Substitutions in a nanobody designed against GrpE

The target is protein GrpE from the Parcubacteria group, possibly a single domain of it.

Target sequence: MNQDEPKQNGDNVGKIDWQTQANEYLNGWKRAKADFINYKKRQEEAIVMFRKYAREDFVLEFLPIIDNFDEAVKHLPENENQSRWIQGIVAIKTQLGGILKNHGVQEIKTISEKFNPEFHEAVEAVESEKESGMILEELRKGYTLNGKVIRAAKVRISK

Starting nanobody, numbered sequentially along the chain: QVQLVESGGGLVQPGGSLRLSCAASGFLFILYEMNWYRQVPGQGLEWVTSISSDGSADYADSVKGRFTVSRDNPKSTVSLQMNSLKPEDTGVYYCMARGIFQSNKQHWGQGTQVTVSS

Here is the predicted structure of the unmutated complex.
Amino acid sequence: MNQDEPKQNGDNVGKIDWQTQANEYLNGWKRAKADFINYKKRQEEAIVMFRKYAREDFVLEFLPIIDNFDEAVKHLPENENQSRWIQGIVAIKTQLGGILKNHGVQEIKTISEKFNPEFHEAVEAVESEKESGMILEELRKGYTLNGKVIRAAKVRISK
Amino acid sequence: QVQLVESGGGLVQPGGSLRLSCAASGFLFILYEMNWYRQVPGQGLEWVTSISSDGSADYADSVKGRFTVSRDNPKSTVSLQMNSLKPEDTGVYYCMARGIFQSNKQHWGQGTQVTVSS
């Protein structure tokens, strides 16, 4: 006998009800399909999260360069005889800001904001007439990447 | 002498439109990001919109699709077109210039009143 099939068992299980066995396979298939759908959904969610936070390390390397650029040119003269090259410098800054924004990088707001330790690092607290905890001055820009704080803004606050 | 002068405020019914204008003088306009802030009754000062020197704009979620900011660099003016106005848009609207290389270099206008009421 060339077949390795088990003998047809005419006793307890020899007349296997084909409807019962089909239902067992169907239930197994439904379970496998559900597992695959759930796996696929988890993989799609993981890909979205990976894309959202890819580049954090790269962006962090750029932030000090942006800070240094701003520092180097912060005292640009506002007279008219330098307007053309000043326009070129402004265009570079604007282009860089646009590239960062297109990749999900945004500046943390400090103007008219209260100190929030999720977004800000208070370097100094000083006496002022403003409400305690108000941000008085931005000492270094902070950034988010896709809503996640990657560098807190350094600020001076009202004591 | 630095000056920001807002105009165009007034009384308008819900669903109406207003156009605010801000005229700047005494500084090099292209070095500044232009902003609109508002003081809403019962709330603090709220950021509304920003526009960079190249015309790229950002908006608060509460005004997206209803407000449009623009700037005219040769004329040193910024404008805010406000459509589909709601009572919660009522407030004093301030024009503000922020240095693009020095965030602490700021100039503020005196504000213009916008009232949305039936």
């Amino acid at each position: 006998m060339n077949q390795d099939e088990p003998k047809q068992n005419g006793d307890n299980v020899g007349k296997i009800d084909w409807q019962t066995q089909a239902n067992e396979y169907l239930n197994g298939w439904k379970r496998a399909k559900a597992d695959f759908i759930n796996y696929k959904k988890r993989q799609e969610e993981a890909i979205v999260m990976f894309r959202k936070y890819a580049r954090e390390d790269f962006v962090l390397e750029f932030l000090p360069i942006i800070d240094n650029f701003d520092e180097a040119v912060k005292h640009l003269p506002e007279n008219e005889n330098q307007s053309r090259w000043i326009q070129g410098i402004v265009a570079i800054k604007t282009q860089l800001g646009g590239i960062l924004k297109n990749h999900g990088v945004q500046e943390i707001k400090t103007i008219s904001e209260k100190f929030n330790p999720e977004f800000h690092e208070a370097v100094e607290a000083v006496e002022s007439e403003k409400e305690s905890g108000m941000i008085l001055e931005e000492l270094r820009k902070g950034y988010t990447l896709n809503g996640k704080v990657i560098r807190a803004a350094k600020v001076r606050i009202s004591k | 002498q630095v000056q920001l002068v807002e105009s165009g405020g007034g009384l308008v019914q819900p669903g109406g439109s207003l156009r605010l204008s801000c005229a700047a003088s005494g500084f090099l306009f292209i070095l500044y990001e232009m902003n609109w802030y508002r003081q809403v009754p019962g709330q603090g000062l709220e950021w509304v919109t920003s526009i960079s020197s190249d015309g790229s704009a950002d908006y608060a979620d509460s005004v997206k699709g209803r407000f449009t900011v623009s700037r005219d660099n040769p004329k040193s003016t910024v404008s805010l077109q406000m459509n589909s106005l709601k009572p919660e848009d009522t407030g004093v609207y301030y024009c503000m210039a922020r240095g693009i290389f020095q965030s602490n270099k700021q100039h503020w206008g005196q504000g213009t009143q916008v009232t949305v009421s039936s």

All structures and binding outcomes here come from computation, and none has been measured.

Variant 1. One would expect the D54T variant, compared with the starting nanobody, to bind the target much more weakly. In the binder's CDR2, D54 rests against T94 on a target helix. Threonine removes the charge and branches close to the backbone, and the model no longer places the binder reliably. That modest contact does not explain so large an effect. The starting nanobody remains the working design, the best so far and the basis for the next variant.

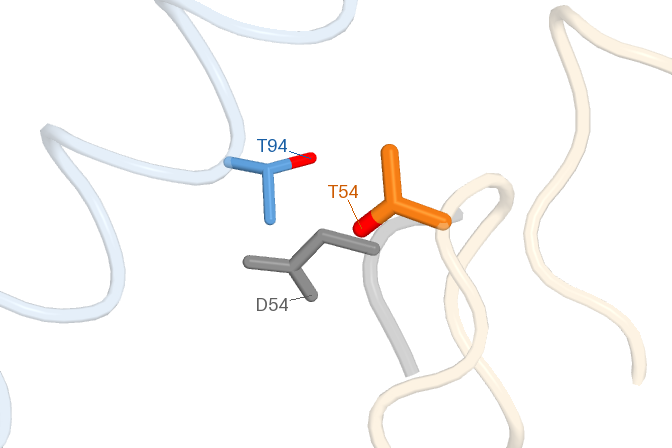
D54T beside target T94, with the old side chain gray, the new one orange and target residues blue. In every panel, a dashed line is a polar contact in that particular model; the text follows the consensus of the predictions, so the two can differ.

Variant 2. For L31F/Y32R/I100V, the model expects binding to fall sharply. In CDR1, L31 lies against target L76 and E78, and Y32 hydrogen-bonds to E78, while I100 in CDR3 covers target V90 and K93. Arginine might seem a natural partner for E78, but no dependable complex emerges. With three substitutions made together, none can be singled out.

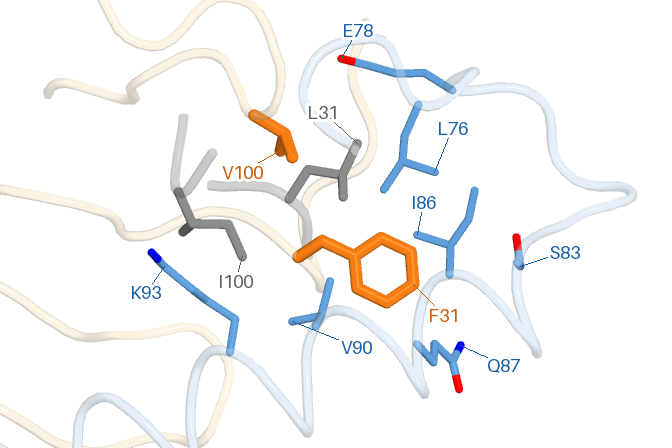
L31F and I100V, overlaid on the earlier pose, with target L76, E78, V90 and K93.

Variant 3. There is reason to expect that D58G makes binding to the target much weaker. D58 in CDR2 forms a salt bridge with target K101, and with glycine there the binder's position becomes uncertain. Losing the charge pair may contribute, but glycine also loosens the backbone, and this variant cannot separate the two effects.

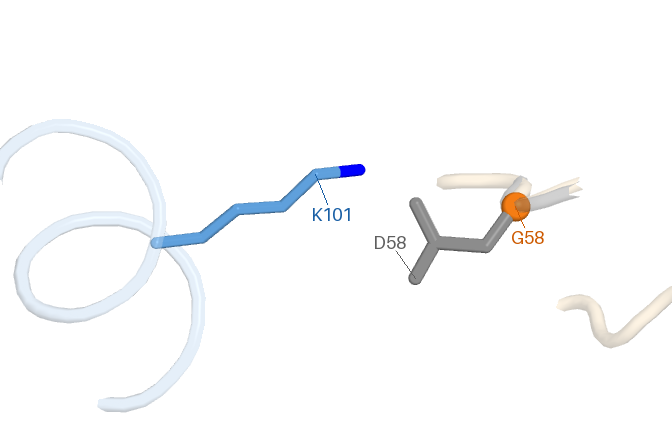
D58G, overlaid on the earlier pose, with target K101.

Variant 4. In the binder's CDR1 and CDR3, L28F/Q102L/Q106L is predicted to weaken binding greatly. L28 sits against target E78 and I86, Q102 hydrogen-bonds to the backbone of target K74, and Q106 only grazes target I111. The variant has no clear binding mode. Leucines cannot make side-chain hydrogen bonds and phenylalanine needs more room, so either could be a cause.

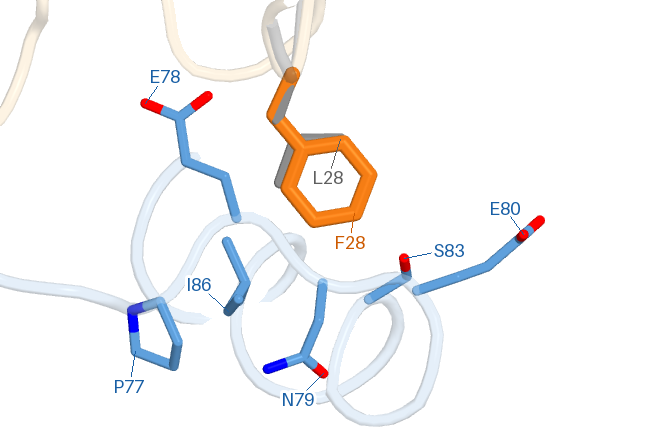
L28F, overlaid on the earlier pose, with target P77, E78 and I86.

Variant 5. The binder bearing S52H/I100L/F101N is predicted to stick to the target far worse than the working design. S52 hardly reaches target T94, but I100 covers V90 and K93, and the binder's F101 nestles among target residues including F69, V73, L76 and I89. The model finds no trustworthy placement. Putting a small polar asparagine into that hydrophobic patch is the likeliest cause, though it is not tested alone.

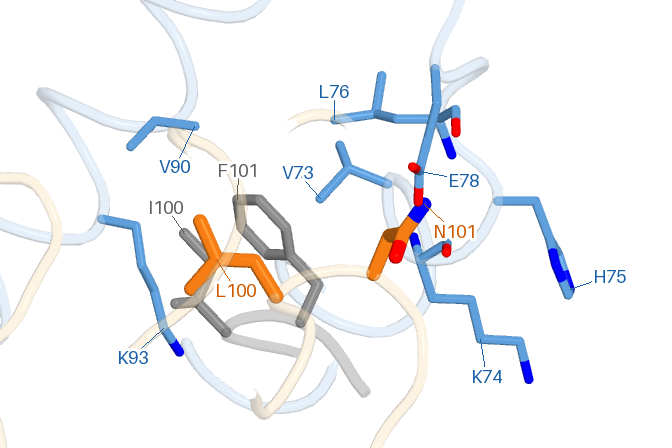
F101N and I100L, overlaid on the earlier pose, with target V73, L76, V90 and K93.

Variant 6. With L28F/D58N/S103G, the binder's predicted affinity falls steeply. Besides enlarging the residue beside target E78 and I86, this removes the charge facing target K101 and the hydroxyl that hydrogen-bonds to target E138 and K141. How the variant would dock is unresolved. L28F has now appeared in two poor variants, but always with other substitutions.

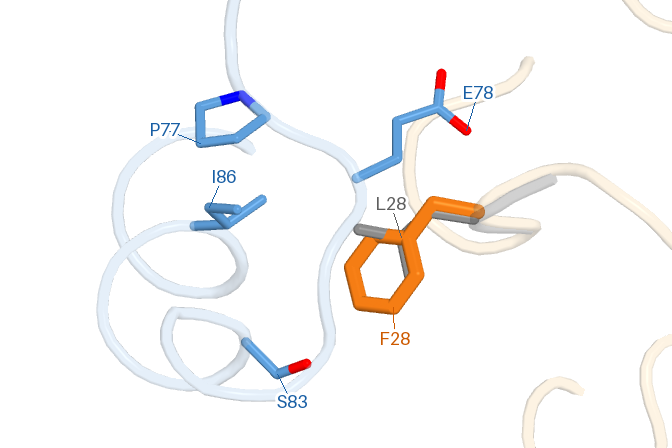
L28F, overlaid on the earlier pose, with target P77, E78, S83 and I86.

Variant 7. One would expect the F101L/N104G/Q106R variant, compared with the working design, to bind much more weakly. All three positions are in CDR3. F101 occupies the hydrophobic patch around target V73, N104 hydrogen-bonds to target E137 and the backbone of E138, and Q106 skims target I111. Glycine gives up the asparagine's amide and adds flexibility, but without a credible complex the loss cannot be assigned to one position.

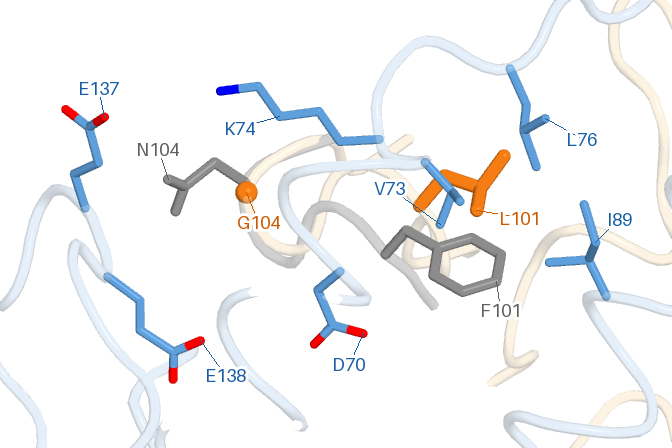
F101L and N104G, overlaid on the earlier pose, with target V73, I89, E137 and E138.

Variant 8. For L28V/I30W/L31N, the model expects binding to rise. In CDR1, I30 touches only target Q87, whereas W30 spreads across Q87, V90 and A91. N31 trades the leucine's contacts with target L76 and E78 for a hydrogen bond to Q82. V28 stays against target E78 and reaches N79, giving up I86 and a backbone hydrogen bond. Elsewhere, binder S56 gains a hydrogen bond to target K101, and binder F101 leaves target K74 and L76. A broad ring on the helix and a polar group by the loop plausibly suit this surface, but the credit belongs to the set. This becomes the working design.

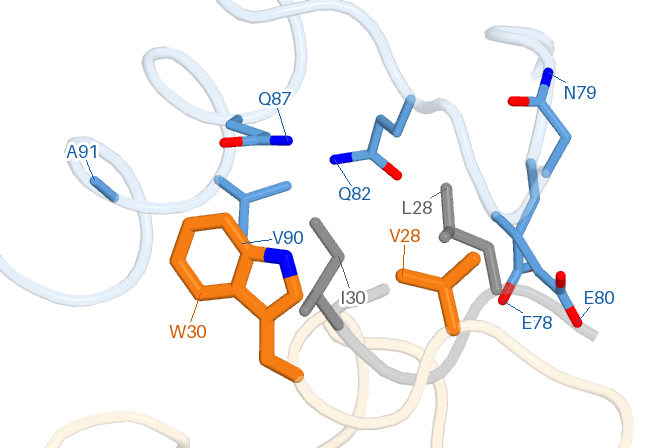
L28V and I30W with target E78, N79, Q87, V90 and A91.

Variant 9. There is reason to expect that R98L/I100F/N104Y makes binding far weaker. In the working design, R98 forms a salt bridge with target E107, I100 lies on V90 and K93, and N104 hydrogen-bonds to E137 and the backbone of E138. The variant cannot be positioned with confidence. Removing R98 would relieve a like-charge approach to target K141, but the lost salt bridge or the two bulky rings may cost more.

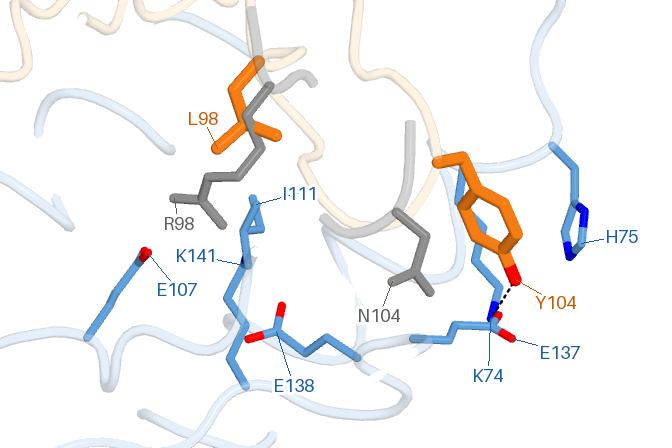
N104Y and R98L with target E107, I111, E137, E138 and K141.

Variant 10. In the binder's CDR3, F101E is predicted to weaken binding severely. The phenylalanine contacts target F69, V73, I89, V90 and K93, and with glutamate no convincing complex forms. A carboxylate would have to shed water to enter this mostly nonpolar site, a cost that nearby K93 apparently does not repay.

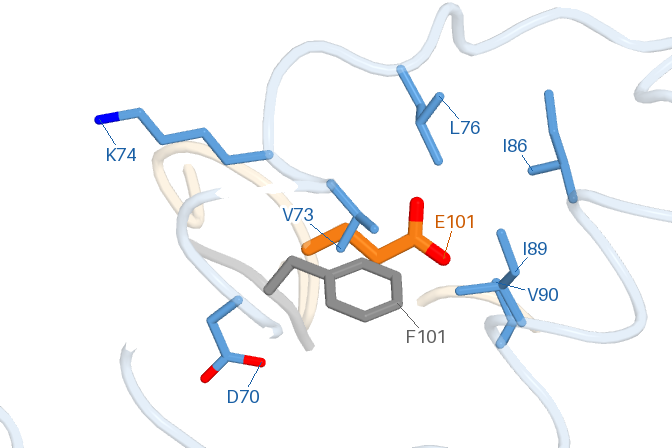
F101E, overlaid on the earlier pose, with target V73, L76, I89 and V90.

Variant 11. The binder bearing V28N/N31A/S103G is predicted to stick far worse than the working design. N28 gains hydrogen bonds to the target backbone at P77 and N81. However, A31 loses the bond to target Q82, G103 loses the bond to target E138, and framework residues Y37 and L45 come away from target I111 and S112. New hydrogen bonds in one loop seem not to make up for losses spread across the interface.

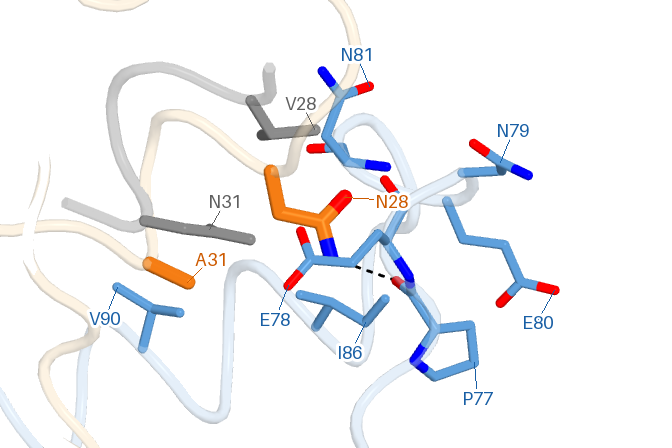
V28N and N31A with target P77, E78, N81 and V90.

Variant 12. With N31G, the binder's predicted affinity drops steeply. N31 hydrogen-bonds to target Q82, and with glycine the model cannot settle on an arrangement. This single substitution suggests that the side chain matters, whether by touching the target or by holding CDR1 in shape. It also makes N31A a plausible contributor in variant 11.

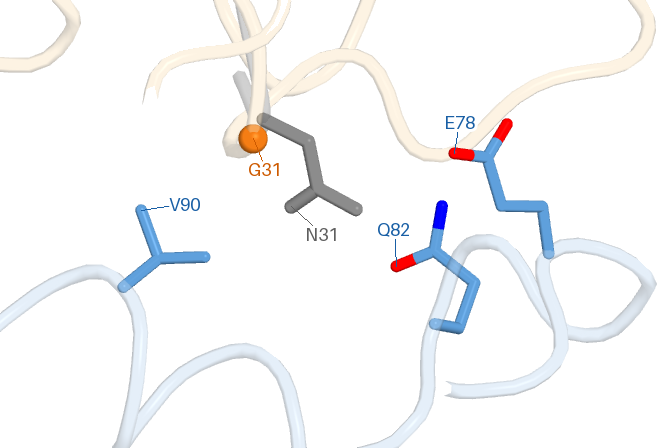
N31G with target E78, Q82 and V90.

Variant 13. One would expect the S56Y variant to bind about as tightly as the working design. In CDR2, the serine's hydrogen bond to target K101 gives way to a tyrosine lying against that lysine. Binder D58 loses its salt bridge to the same residue, and binder Y37 leaves target I111. The new packing may offset these losses, which suggests that the salt bridge alone does not explain variant 3. S56 is kept.

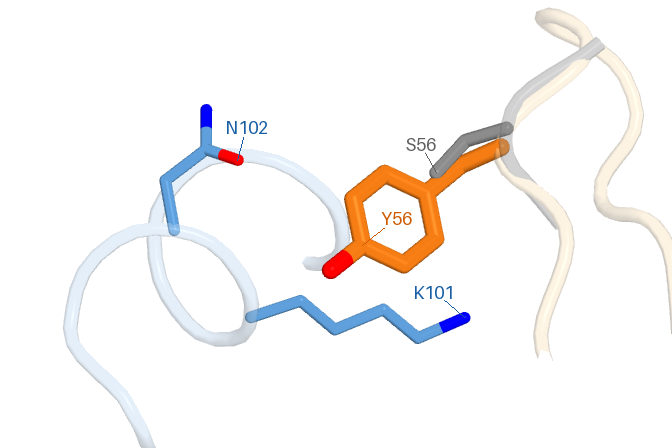
S56Y with target K101 and N102.

Variant 14. For S56R/I100P/S103A, the model expects binding to fall a long way. Arginine brings a positive charge beside target K101, proline constrains the CDR3 backbone where I100 covers target V90 and K93, and alanine removes the hydroxyl bonded to target E138. Any of these could account for the lack of a well-defined complex.

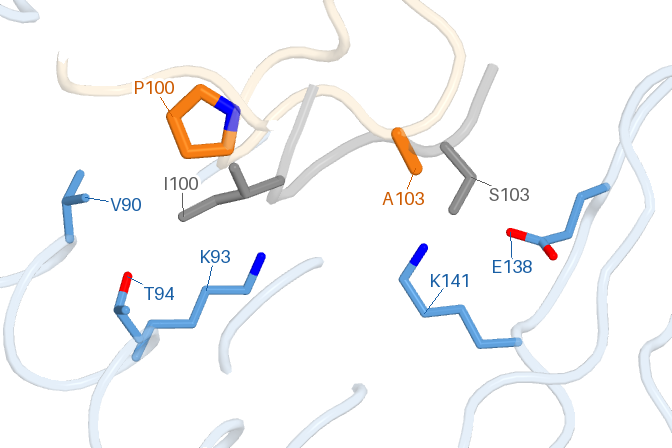
I100P and S103A with target V90, K93, E138 and K141.

Variant 15. There is reason to expect that V28H/S53Q/I100K makes binding much weaker. V28 lies against target E78 and N79, S53 just brushes target T94, and I100 sits on target V90 and K93. The variant's placement is unreliable. A lysine between a hydrophobic valine and another lysine looks poorly matched, although the other two substitutions may share the cost.

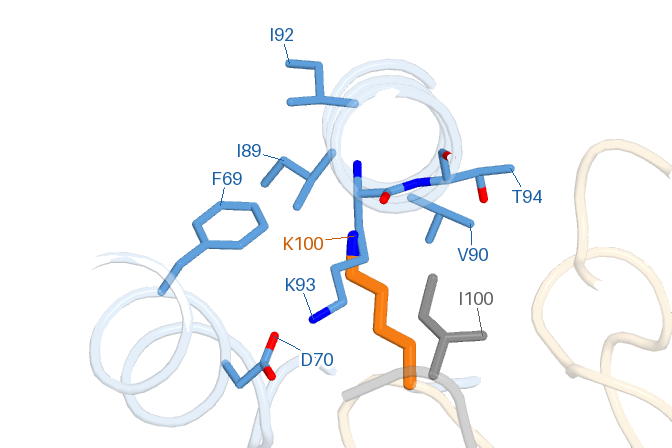
I100K, overlaid on the earlier pose, with target I89, V90, K93 and T94.

Variant 16. In the binder's CDR3, F101L is predicted to strengthen binding greatly. Leucine keeps the contacts with target V73, I89, V90 and K93 and lets go of F69. Nearby, binder Q102 gains a hydrogen bond to the backbone of target V73, and R98 gains a salt bridge with target E138. In CDR1, V28 shifts from target E78 and N79 to Q82, and Y32 eases off E78. The smaller side chain may let CDR3 seat better. The poor result of variant 7 therefore probably reflects its other substitutions or its earlier CDR1. This becomes the working design.

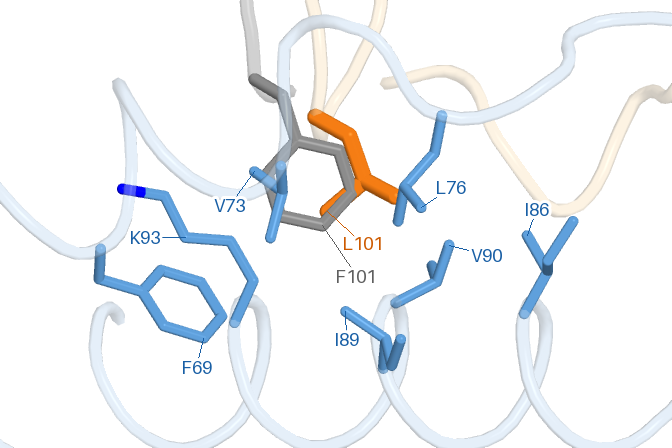
F101L with target F69, V73, I89, V90 and K93.

Variant 17. The binder bearing L101M is predicted to stick far worse than the working design. Methionine keeps target V73 and V90 and reaches I86, but loses I89 and K93. Binder V28 also leaves target Q82, and regained contacts from Y32 to target E78 and from R98 to target E107 do not compensate. Hydrophobicity alone seems insufficient here, with branched leucine fitting better than a flexible, unbranched chain.

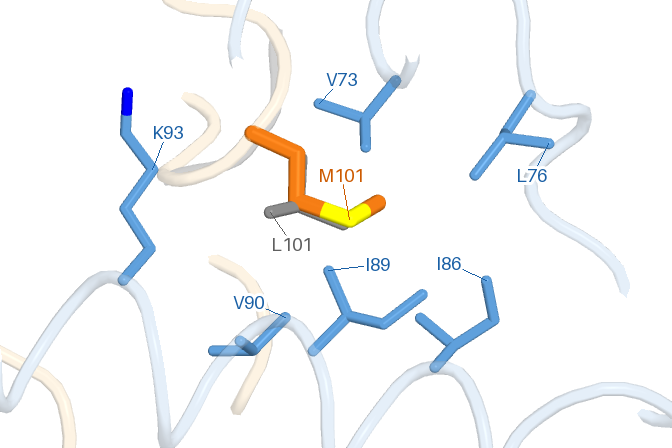
L101M with target V73, I86, I89, V90 and K93.

Variant 18. With Y32K, the binder's predicted affinity falls sharply. Y32 in CDR1 now makes only marginal contact with target E78, and although lysine offers a complementary charge, the model yields no secure docking. The contacts do not explain this, though the ring may support the binder's own loops. Y32 is kept.

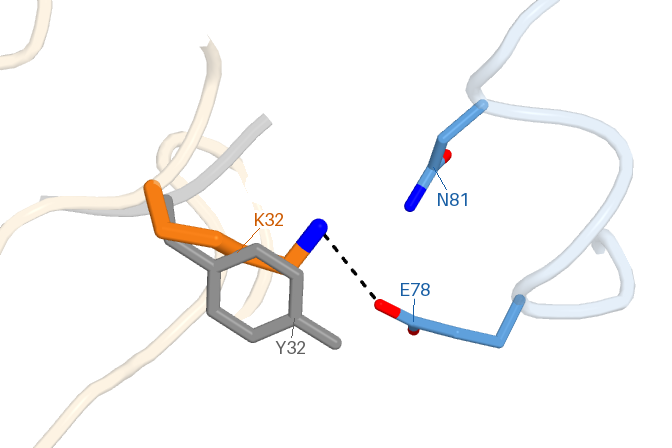
Y32K with target E78 and N81.

The best design overall is variant 16, which carries L28V/I30W/L31N/F101L. It is predicted to bind far better than the starting nanobody, and its interface is modelled with confidence.

Final sequence: QVQLVESGGGLVQPGGSLRLSCAASGFVFWNYEMNWYRQVPGQGLEWVTSISSDGSADYADSVKGRFTVSRDNPKSTVSLQMNSLKPEDTGVYYCMARGILQSNKQHWGQGTQVTVSS

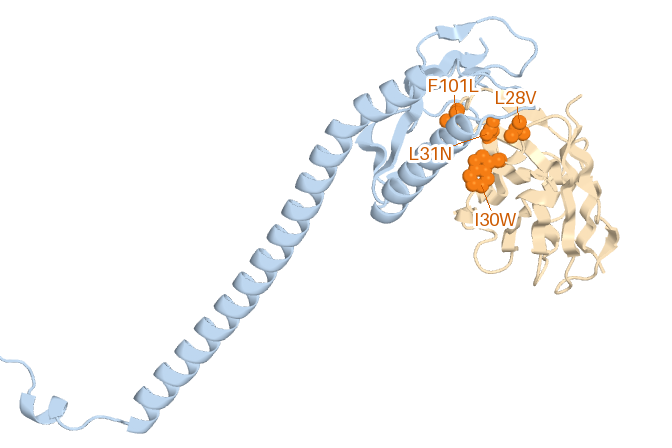
The whole final complex, with the target pale blue, the binder pale orange and the side chains that differ from the start as orange spheres.

The predictions favor a binder that covers the target's helical patch of V73, I89, V90 and K93 with well-fitted nonpolar side chains. Binder position 101 gives the clearest evidence: leucine does best, phenylalanine is workable, and methionine and glutamate do much worse than the residues they replace. Beside it, I100 covers V90 and K93, though it is never changed alone. In CDR1, the favored combination is V28 against target Q82, a broad W30 over Q87 and V90, and N31, which also rests on V90 in the final model.

Around this core, the predictions favor keeping polar and charged partners. Binder D58 pairs with target K101, R98 with E138 and K105 with E78, while Q102 hydrogen-bonds to the backbone of target V73 and S103 to target K141. Most of these are supported by the modelled contacts and not by single substitutions. Binder position 56 accepts either serine or tyrosine.

The predictions argue against burying a charge in the hydrophobic patch, putting glycine at binder position 31 or 58, and assuming that a lightly touching residue is free to change, since D54T and Y32K each bring a large loss in predicted binding.